# Side-chain changes in a nanobody against a Rhodococcus TfoX N-terminal domain-containing protein

Target, a TfoX N-terminal domain-containing protein from an unclassified Rhodococcus: MAYDELLADRVRDILTDQESLREHKMFGGLAFLVRDKMVVCVGTGSRALLVRVDGVREPEYLQREGAHHAVMGRDRSMGEGWITVDADALANDTALEFWVAAALAYNASRAG

Starting nanobody (numbered sequentially along the chain): EVQLVESGGGLVQAGGSLRLSCVASGITIKNDFMAWYRQPPGNERDWVATIFRDMTYYADSVKGRFTVSRDNAKNTLYLQMNSLEPEDTATYYCWDMDNYIWGQGTLVTVSS

Folding the sequences together gives this model.
């Protein structure tokens, strides 16, 4: 597997009680979807987690340790609401739970 | 009803080329995360390529040989497959992540 399986297990545990949880390999990583929309994607490198969040709150989120605007290739921004989080910043469960909760909050605002 | 319909599959000799189409109806795909997957006979469905806006990603096994693109005027996703090898034999599926819709698939058979 190209993605961090241990991190994926931790994400799965946090999401276990979400309705309509799905997993799909994507980007060489593992995407988690709730109600058919992506919440996070577990990757393969030091940018370990891709998180889909509310773009209005993105400046607040970017103040957190290890958070960056998501980019593709050398410097192609994925746009508002796409954040990557460094693997080192996800070492404790509280940090991981924060990011998953942020993704779920945005996912809930997109419901319906 | 939202539908994705793949076409363009068929039998081709190794070294040949094919272009697959995925026509969307009931939705506009121009800003969606779209992907191609393939399922070789007797195997699991594997990720092939992703397009989001004008950004593209490829699995290592197809990089340099396959090109994903989108024609917004025709509401169609394409997969250009060059330098085909017998290992590329599979049913190819398009997927819209934003709407969580799969196409029915189109069979590609590459003969030596």
């Amino acid at each position: 597997m190209a993605y961090d399986e241990l991190l994926a297990d931790r994400v799965r545990d946090i999401l276990t009680d979400q309705e309509s949880l799905r997993e799909h390999k994507m980007f060489g990583g593992l995407a988690f979807l709730v109600r058919d929309k992506m919440v996070v994607c577990v990757g393969t490198g030091s940018r370990a987690l891709l998180v889909r969040v509310d773009g209005v709150r993105e400046p607040e989120y970017l103040q957190r340790e290890g958070a960056h605007h998501a980019v593709m290739g050398r410097d192609r921004s994925m746009g508002e609401g796409w954040i990557t989080v460094d693997a080192d910043a996800l070492a404790n469960d509280t940090a991981l739970e924060f990011w998953v909760a942020a993704a779920l909050a945005y996912n809930a605002s997109r419901a319906g | 009803e939202v539908q994705l319909v793949e076409s363009g599959g068929g039998l081709v000799q190794a070294g040949g080329s094919l272009r697959l189409s995925c026509v969307a109806s009931g939705i506009t795909i121009k800003n969606d995360f779209m992907a191609w997957y393939r399922q070789p006979p007797g195997n699991e469905r594997d990720w092939v390529a992703t397009i989001f806006r004008d950004m593209t990603y490829y699995a290592d096994s197809v990089k340099g040989r396959f090109t994903v693109s989108r024609d917004n005027a025709k509401n169609t996703l394409y997969l250009q497959m060059n330098s085909l090898e017998p290992e590329d034999t599979a049913t190819y599926y398009c997927w819209d992540m934003d709407n969580y819709i799969w196409g029915q698939g189109t069979l590609v058979t590459v003969s030596s």

All structures were predicted, and all effects on binding were computed from them rather than measured.

## Asp54Arg and Asp98Glu

Applied to the starting binder, Asp54Arg with Asp98Glu was predicted to be neutral for binding. In CDR2, Asp54 had formed a salt bridge with target Arg76, which the like-charged Arg54 only grazed. In CDR3, the longer Glu98 gave up a backbone hydrogen bond to target Lys37 but reached target Arg52 and Arg110 to form salt bridges. Binder Trp95 also lost contact with target His24. Gains and losses may have cancelled, and the starting design remained the parent sequence.

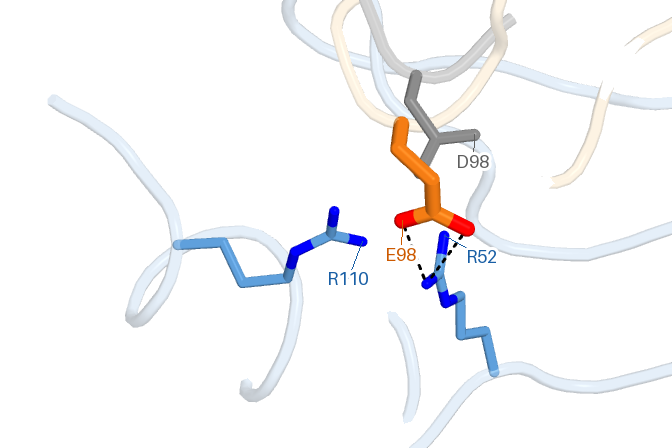
Asp98Glu beside target Arg52 and Arg110, with the old side chain in gray, the new one in orange and target residues in blue. Each close-up shows one of several predicted models, with close polar atoms joined by dashes; some don't hold up in repeat predictions, and the text doesn't count them.

## Met55Asp and Met97Leu

In the model, Met55Asp with Met97Leu rendered the binder less sticky toward the target. Met55 in CDR2 had rested against target Met72 and Arg76, and Met97 in CDR3 against target Met26 and Met38. The variant could not be placed reliably. A short, charged aspartate or a branched leucine may have fitted less well than flexible methionine, and neither was kept.

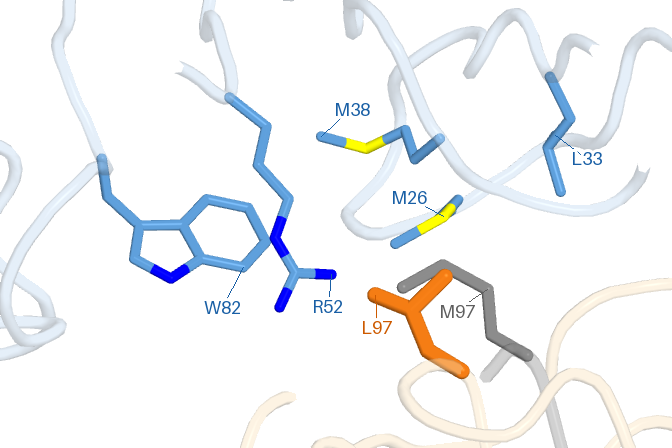
Met97Leu with target Met26, Leu33, Met38, Arg52 and Trp82.

## Arg53Lys

Arg53Lys was evaluated for its effect on binding, and the prediction was neutral. Arg53 in CDR2 had hydrogen-bonded to the backbone of target Met78, whereas lysine only brushed Met78 and Gly79. That bond therefore seemed to contribute little, at least when a long, positive side chain remained. The parent sequence was unchanged.

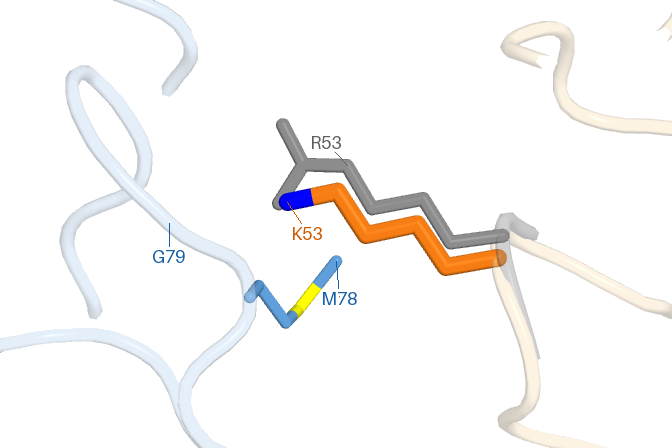
Arg53Lys near target Met78 and Gly79.

## Phe52Gly and Tyr57Arg

Phe52Gly with Tyr57Arg appeared to leave predicted affinity much lower. Both CDR2 rings had lain on hydrophobic loop residues of the target, Phe52 on Met78 and Tyr57 on Phe27 and Met72. No dependable binding geometry emerged. Glycine removed a side chain and arginine brought charge to a nonpolar patch, either of which could have been responsible. The pair was discarded.

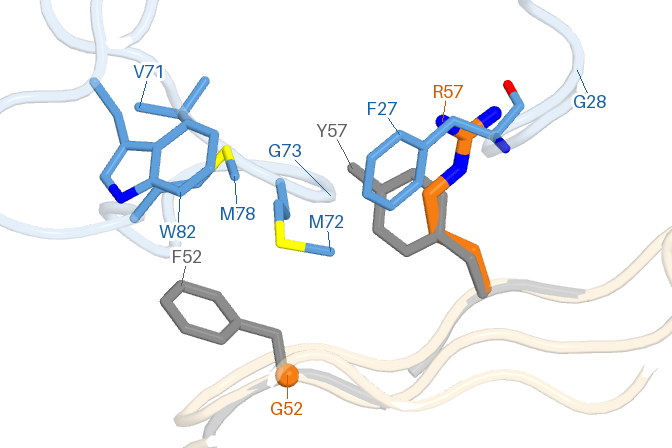
Phe52Gly and Tyr57Arg overlaid on the parent's pose, with target residues including Phe27, Met72, Met78 and Trp82.

## Arg53Glu and Tyr100Arg

The Arg53Glu and Tyr100Arg variant was flagged as probably a far looser binder than the parent sequence. Tyr100 in CDR3 had hydrogen-bonded to target Arg22 and His24 while packing against them and against target Leu33 and Asp36. The model did not settle on a complex. Arginine may have been repelled by Arg22, although the charge reversal at binder position 53 could also have mattered. Both changes were dropped.

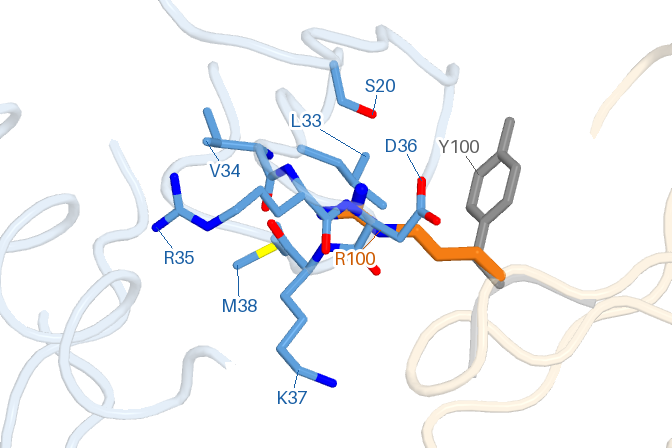
Tyr100Arg overlaid on the parent's pose, with target residues including Leu33, Arg35, Asp36 and Lys37.

## Tyr100Phe

For the Tyr100Phe variant, predicted affinity declined. Phenylalanine preserved the ring but lacked the hydroxyl, the only part of the tyrosine side chain able to form conventional hydrogen bonds with target Arg22 and His24. Its placement on the target was uncertain, but the isolated change suggested that the hydroxyl mattered. Tyr100 was retained.

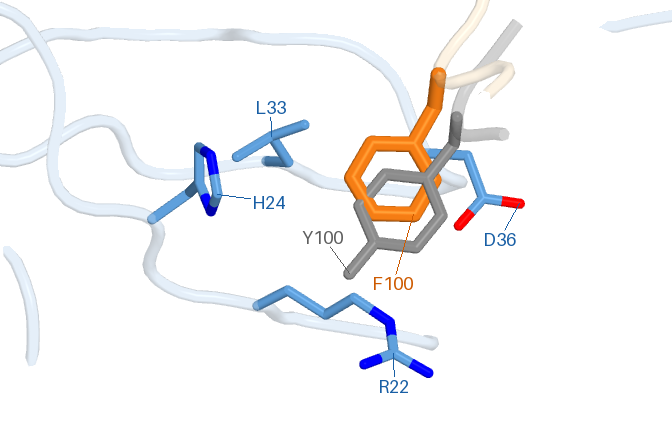
Tyr100Phe with target Arg22, His24, Leu33 and Asp36.

## Phe33Leu and Asp98Glu

Applied together, Phe33Leu and Asp98Glu were predicted to benefit binding. Binder Phe33 in CDR1 had contacted target Phe27 and Trp82, and the smaller leucine stayed on Phe27. Glu98 formed salt bridges with target Arg52 and Arg110, this time keeping the backbone hydrogen bond to Lys37, while binder Trp95 slipped off target His24. The added charge pairing plausibly helped, although neither change was tested alone. This variant became the parent sequence.

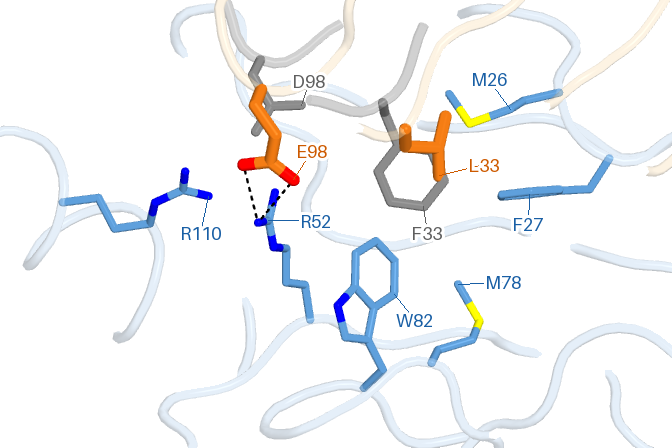
Phe33Leu and Asp98Glu with target residues including Phe27, Trp82, Arg52 and Arg110.

## Leu33Arg and Asp54Arg

Leu33Arg with Asp54Arg made the modelled binder much less sticky. Binder Leu33 had lain against target Phe27, and Asp54 had paired with target Arg76. The variant had no well-defined position on the target. Because Asp54Arg had been tolerated in another combination, suspicion fell more on the charge introduced beside Phe27, though this was not isolated. Neither change was adopted.

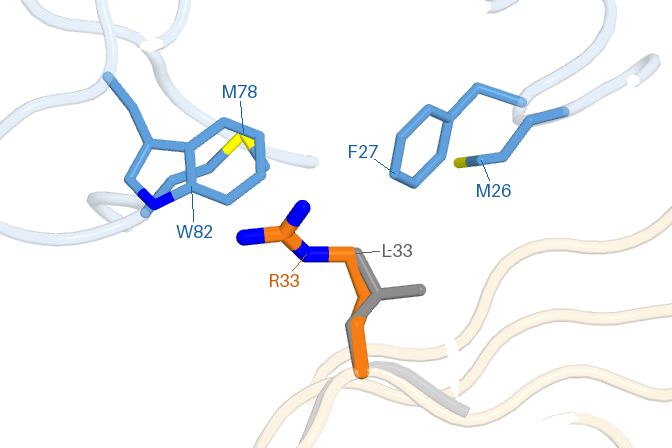
Leu33Arg overlaid on the parent's pose, with target Met26, Phe27, Met78 and Trp82.

## Thr50Ile and Arg53Tyr

On evaluation of Thr50Ile with Arg53Tyr, the computed effect on binding was strongly unfavorable. Thr50 in CDR2 had packed against target Phe27, and in this parent sequence Arg53 hydrogen-bonded to the backbone of target Ser77. No trustworthy complex was obtained. The larger isoleucine might have crowded Phe27, or tyrosine might have suited the loop poorly. The pair was set aside.

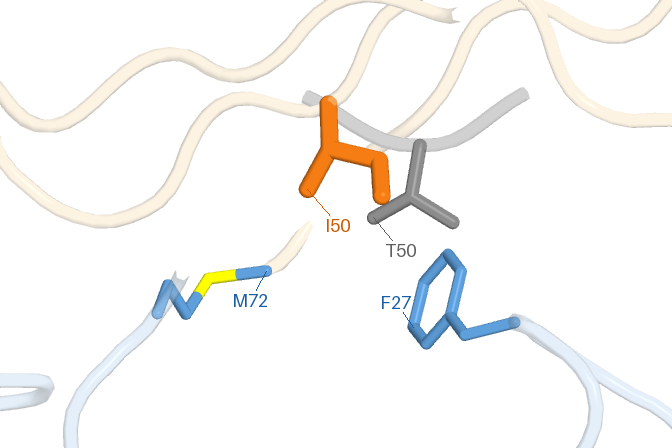
Thr50Ile with target Phe27 and Met72.

## Arg53Thr and Tyr100Trp

Arg53Thr with Tyr100Trp seemed to leave modelled affinity far lower. The predicted docking was unreliable, so new contacts could not be assigned. Threonine was probably too short to replace Arg53 at the backbone of target Ser77, and tryptophan, bulkier and without a hydroxyl, may not have reproduced the bonds to target Arg22 and His24. The parent sequence stood.

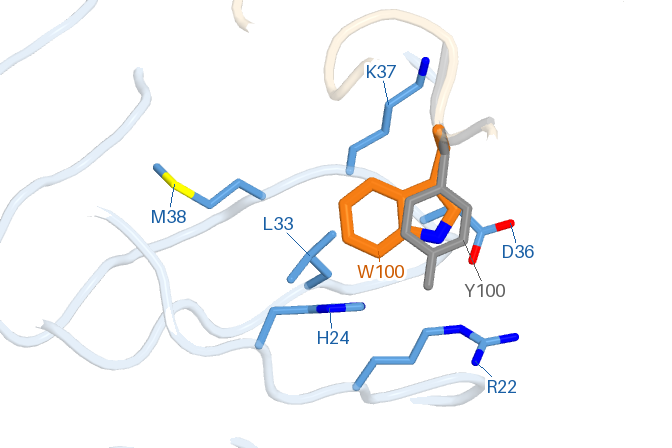
Tyr100Trp overlaid on the parent's pose, with target residues including Arg22, His24, Leu33 and Asp36.

## Met55Gln

Met55Gln was flagged as likely to bind far more loosely than the parent sequence. Methionine had packed against target Met72 and Arg76, and the glutamine variant could not be positioned with confidence. Since the side chains are similar in length, exchanging a nonpolar thioether for a polar amide was the likely problem, consistent with the earlier Met55Asp variant. Met55 was kept.

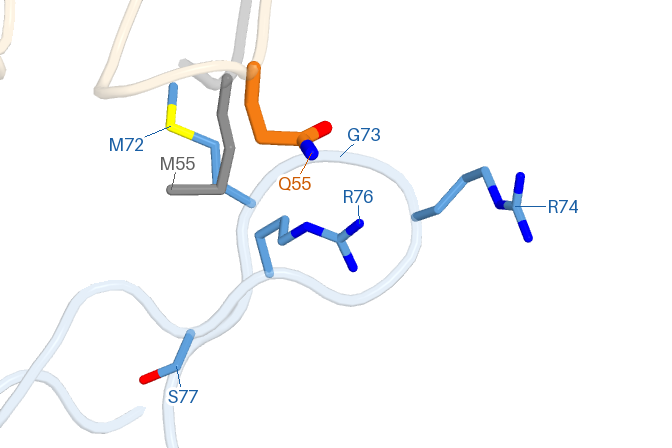
Met55Gln with target Met72, Gly73, Arg74, Arg76 and Ser77.

## Met97Glu

For the Met97Glu variant, computed affinity improved. In the parent sequence, Met97 had lain against target Met26 and Trp82. Glutamate instead packed against target Lys37, hydrogen-bonded to the backbone of Met38 and formed salt bridges with Arg52 and Arg110. This position thus seemed better used to reach the target's basic patch than to add hydrophobic contact.

Elsewhere, binder Leu33 gained contact with target Met26 and Trp95 regained His24. Binder Phe52 left target Met78, Met55 left Arg76, and Glu98 ceded its bridge with Arg52. The variant became the parent sequence.

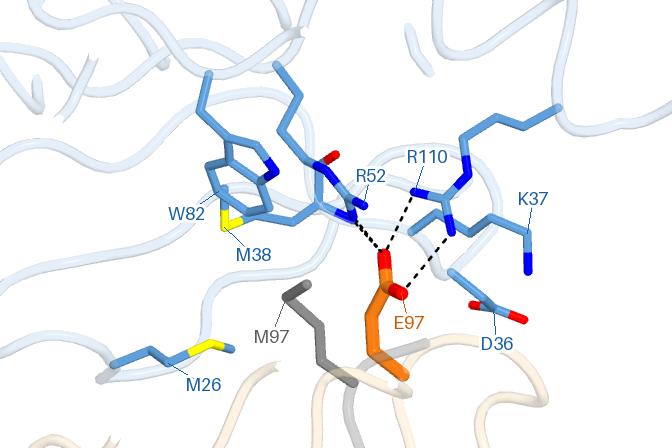
Met97Glu with target residues including Lys37, Met38, Arg52 and Arg110.

## Leu33Pro

Applied to this binder, Leu33Pro was predicted to be highly detrimental to binding. Binder Leu33 now nestled among target Met26, Phe27 and Trp82, and the proline variant gave no credible complex. Proline has less reach and constrains the backbone, so it may have both vacated this hydrophobic site and distorted CDR1. Leucine stayed.

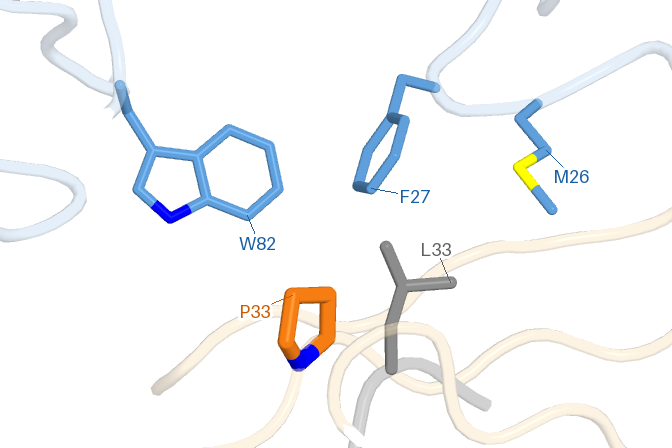
Leu33Pro with target Met26, Phe27 and Trp82.

## Tyr100Phe in the Glu97 background

Here Tyr100Phe rendered the modelled binder far less sticky toward the target. The ring still packed against target Arg22, His24, Leu33 and Asp36, but the hydrogen bonds to Arg22 and His24 were gone. With packing preserved, the loss pointed more directly to the hydroxyl than before. The change was again rejected.

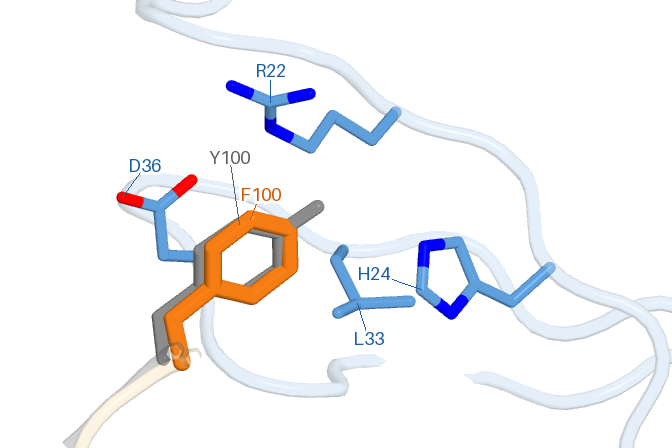
Tyr100Phe among target Arg22, His24, Leu33 and Asp36.

## Glu97Asp

Glu97Asp was assessed for its effect on binding, and the prediction was strongly unfavorable. Glu97 had engaged target Lys37, Arg52, Arg110 and the Met38 backbone, whereas the aspartate variant's binding mode was unresolved. The charge was the same, suggesting that a side chain one methylene shorter could not span these partners. Glu97 was retained.

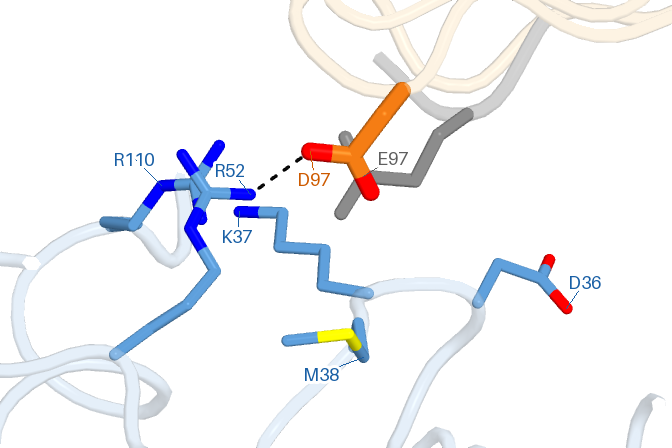
Glu97Asp with target Asp36, Lys37, Met38, Arg52 and Arg110.

## Met55Glu and Glu97Asp

Met55Glu with Glu97Asp appeared to leave computed affinity much lower. Met55 had rested on target Met72 and Met78, an unpromising setting for a carboxylate, and Glu97 had bridged to target Arg52 and Arg110. The complex could not be modelled reliably. Glu97Asp alone had already caused a large predicted loss, so little could be inferred about Met55Glu. Neither was carried forward.

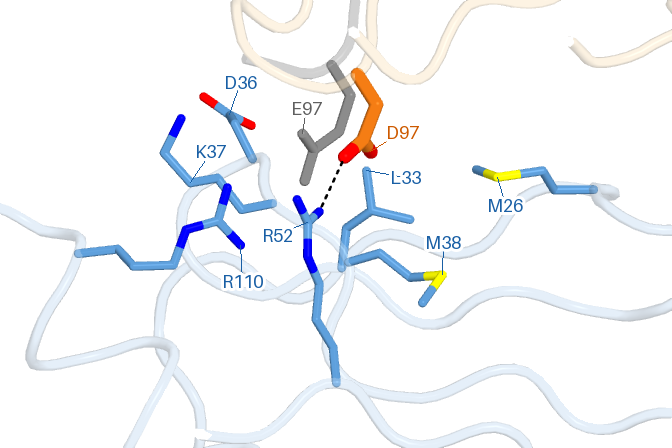
Glu97Asp with target residues including Met26, Lys37, Met38, Arg52 and Arg110.

## Asp54Glu and Tyr57Ser

The Asp54Glu and Tyr57Ser variant was flagged as probably a tighter binder than the parent sequence. Glu54 only skimmed target Arg76, losing the salt bridge made by aspartate. Ser57 still touched target Phe27 but no longer reached Met72. Binder Met55 gained contact with Phe27, while binder Leu33 lost target Met26. These contacts did not clearly explain the gain, although removing the ring may have let Met55 settle against Phe27. Both changes entered the parent sequence.

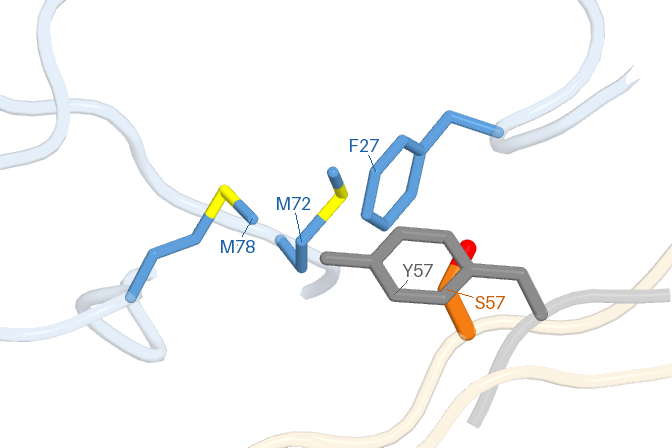
Tyr57Ser with target Phe27, Met72 and Met78.

## Glu97Asp and Tyr100Gln

For the variant combining Glu97Asp and Tyr100Gln, predicted affinity fell sharply. Glu97 had paired with target Arg52 and Arg110, and Tyr100 had packed against target Arg22, His24, Leu33 and Asp36 with a hydrogen bond to His24. No convincing arrangement was found. The shortened acid could have accounted for the loss, and glutamine's lack of a ring may have added to it. The parent sequence was kept.

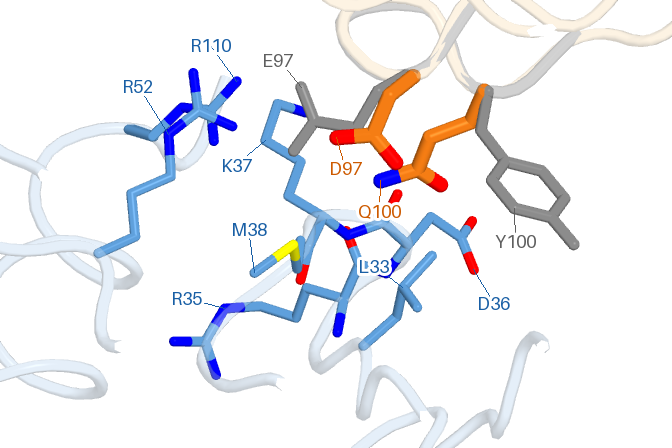
Glu97Asp and Tyr100Gln overlaid on the parent's pose, with target residues including Leu33, Asp36, Lys37, Arg52 and Arg110.

## Final design and the target's preferences

The best design carried Phe33Leu, Asp54Glu, Tyr57Ser, Met97Glu and Asp98Glu. It was predicted to bind far better than the starting nanobody, with a confidently modelled interface.

Final sequence: EVQLVESGGGLVQAGGSLRLSCVASGITIKNDLMAWYRQPPGNERDWVATIFREMTSYADSVKGRFTVSRDNAKNTLYLQMNSLEPEDTATYYCWDEENYIWGQGTLVTVSS

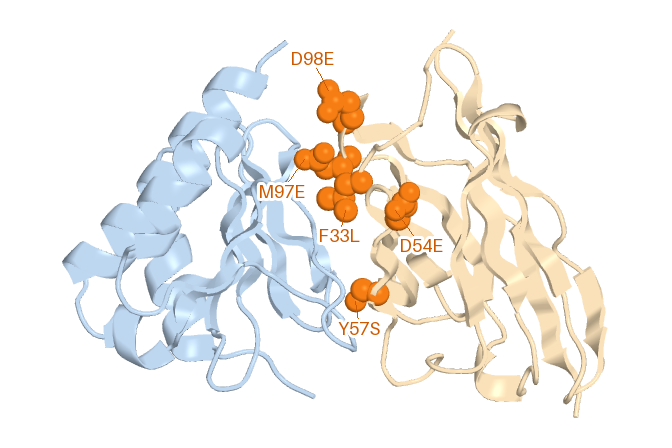
The whole final complex, with the target in pale blue, the binder in pale orange and side chains that differ from the start as orange spheres.

In CDR3, the predictions favored glutamate at binder positions 97 and 98, facing the target's basic patch. Glu97 paired with Arg52 and Arg110, and Glu98 with Arg110. Position 100 favored tyrosine, with its ring against target Arg22, His24, Leu33 and Asp36 and a hydrogen bond to His24.

The target's hydrophobic loops were covered by binder Trp47, Thr50, Met55 and Ser57 around Phe27, and by Phe52 on Trp82. The predictions favored methionine at 55 and accommodated leucine at 33 and a small residue at 57. Several untested binder residues also carried the interface: Tyr37, Glu44 and Trp47 engaged target Lys25, while Trp95 and Trp102 lay against His24. The salt bridge from position 54 appeared dispensable, and position 53 accepted arginine or lysine.

Overall, the predictions favored long acidic side chains toward the target's Arg52 and Arg110 and uncharged packing around its Phe27. They argued against shortening Glu97, removing the Tyr100 hydroxyl, making position 55 polar, and placing proline or, less certainly, arginine at binder position 33.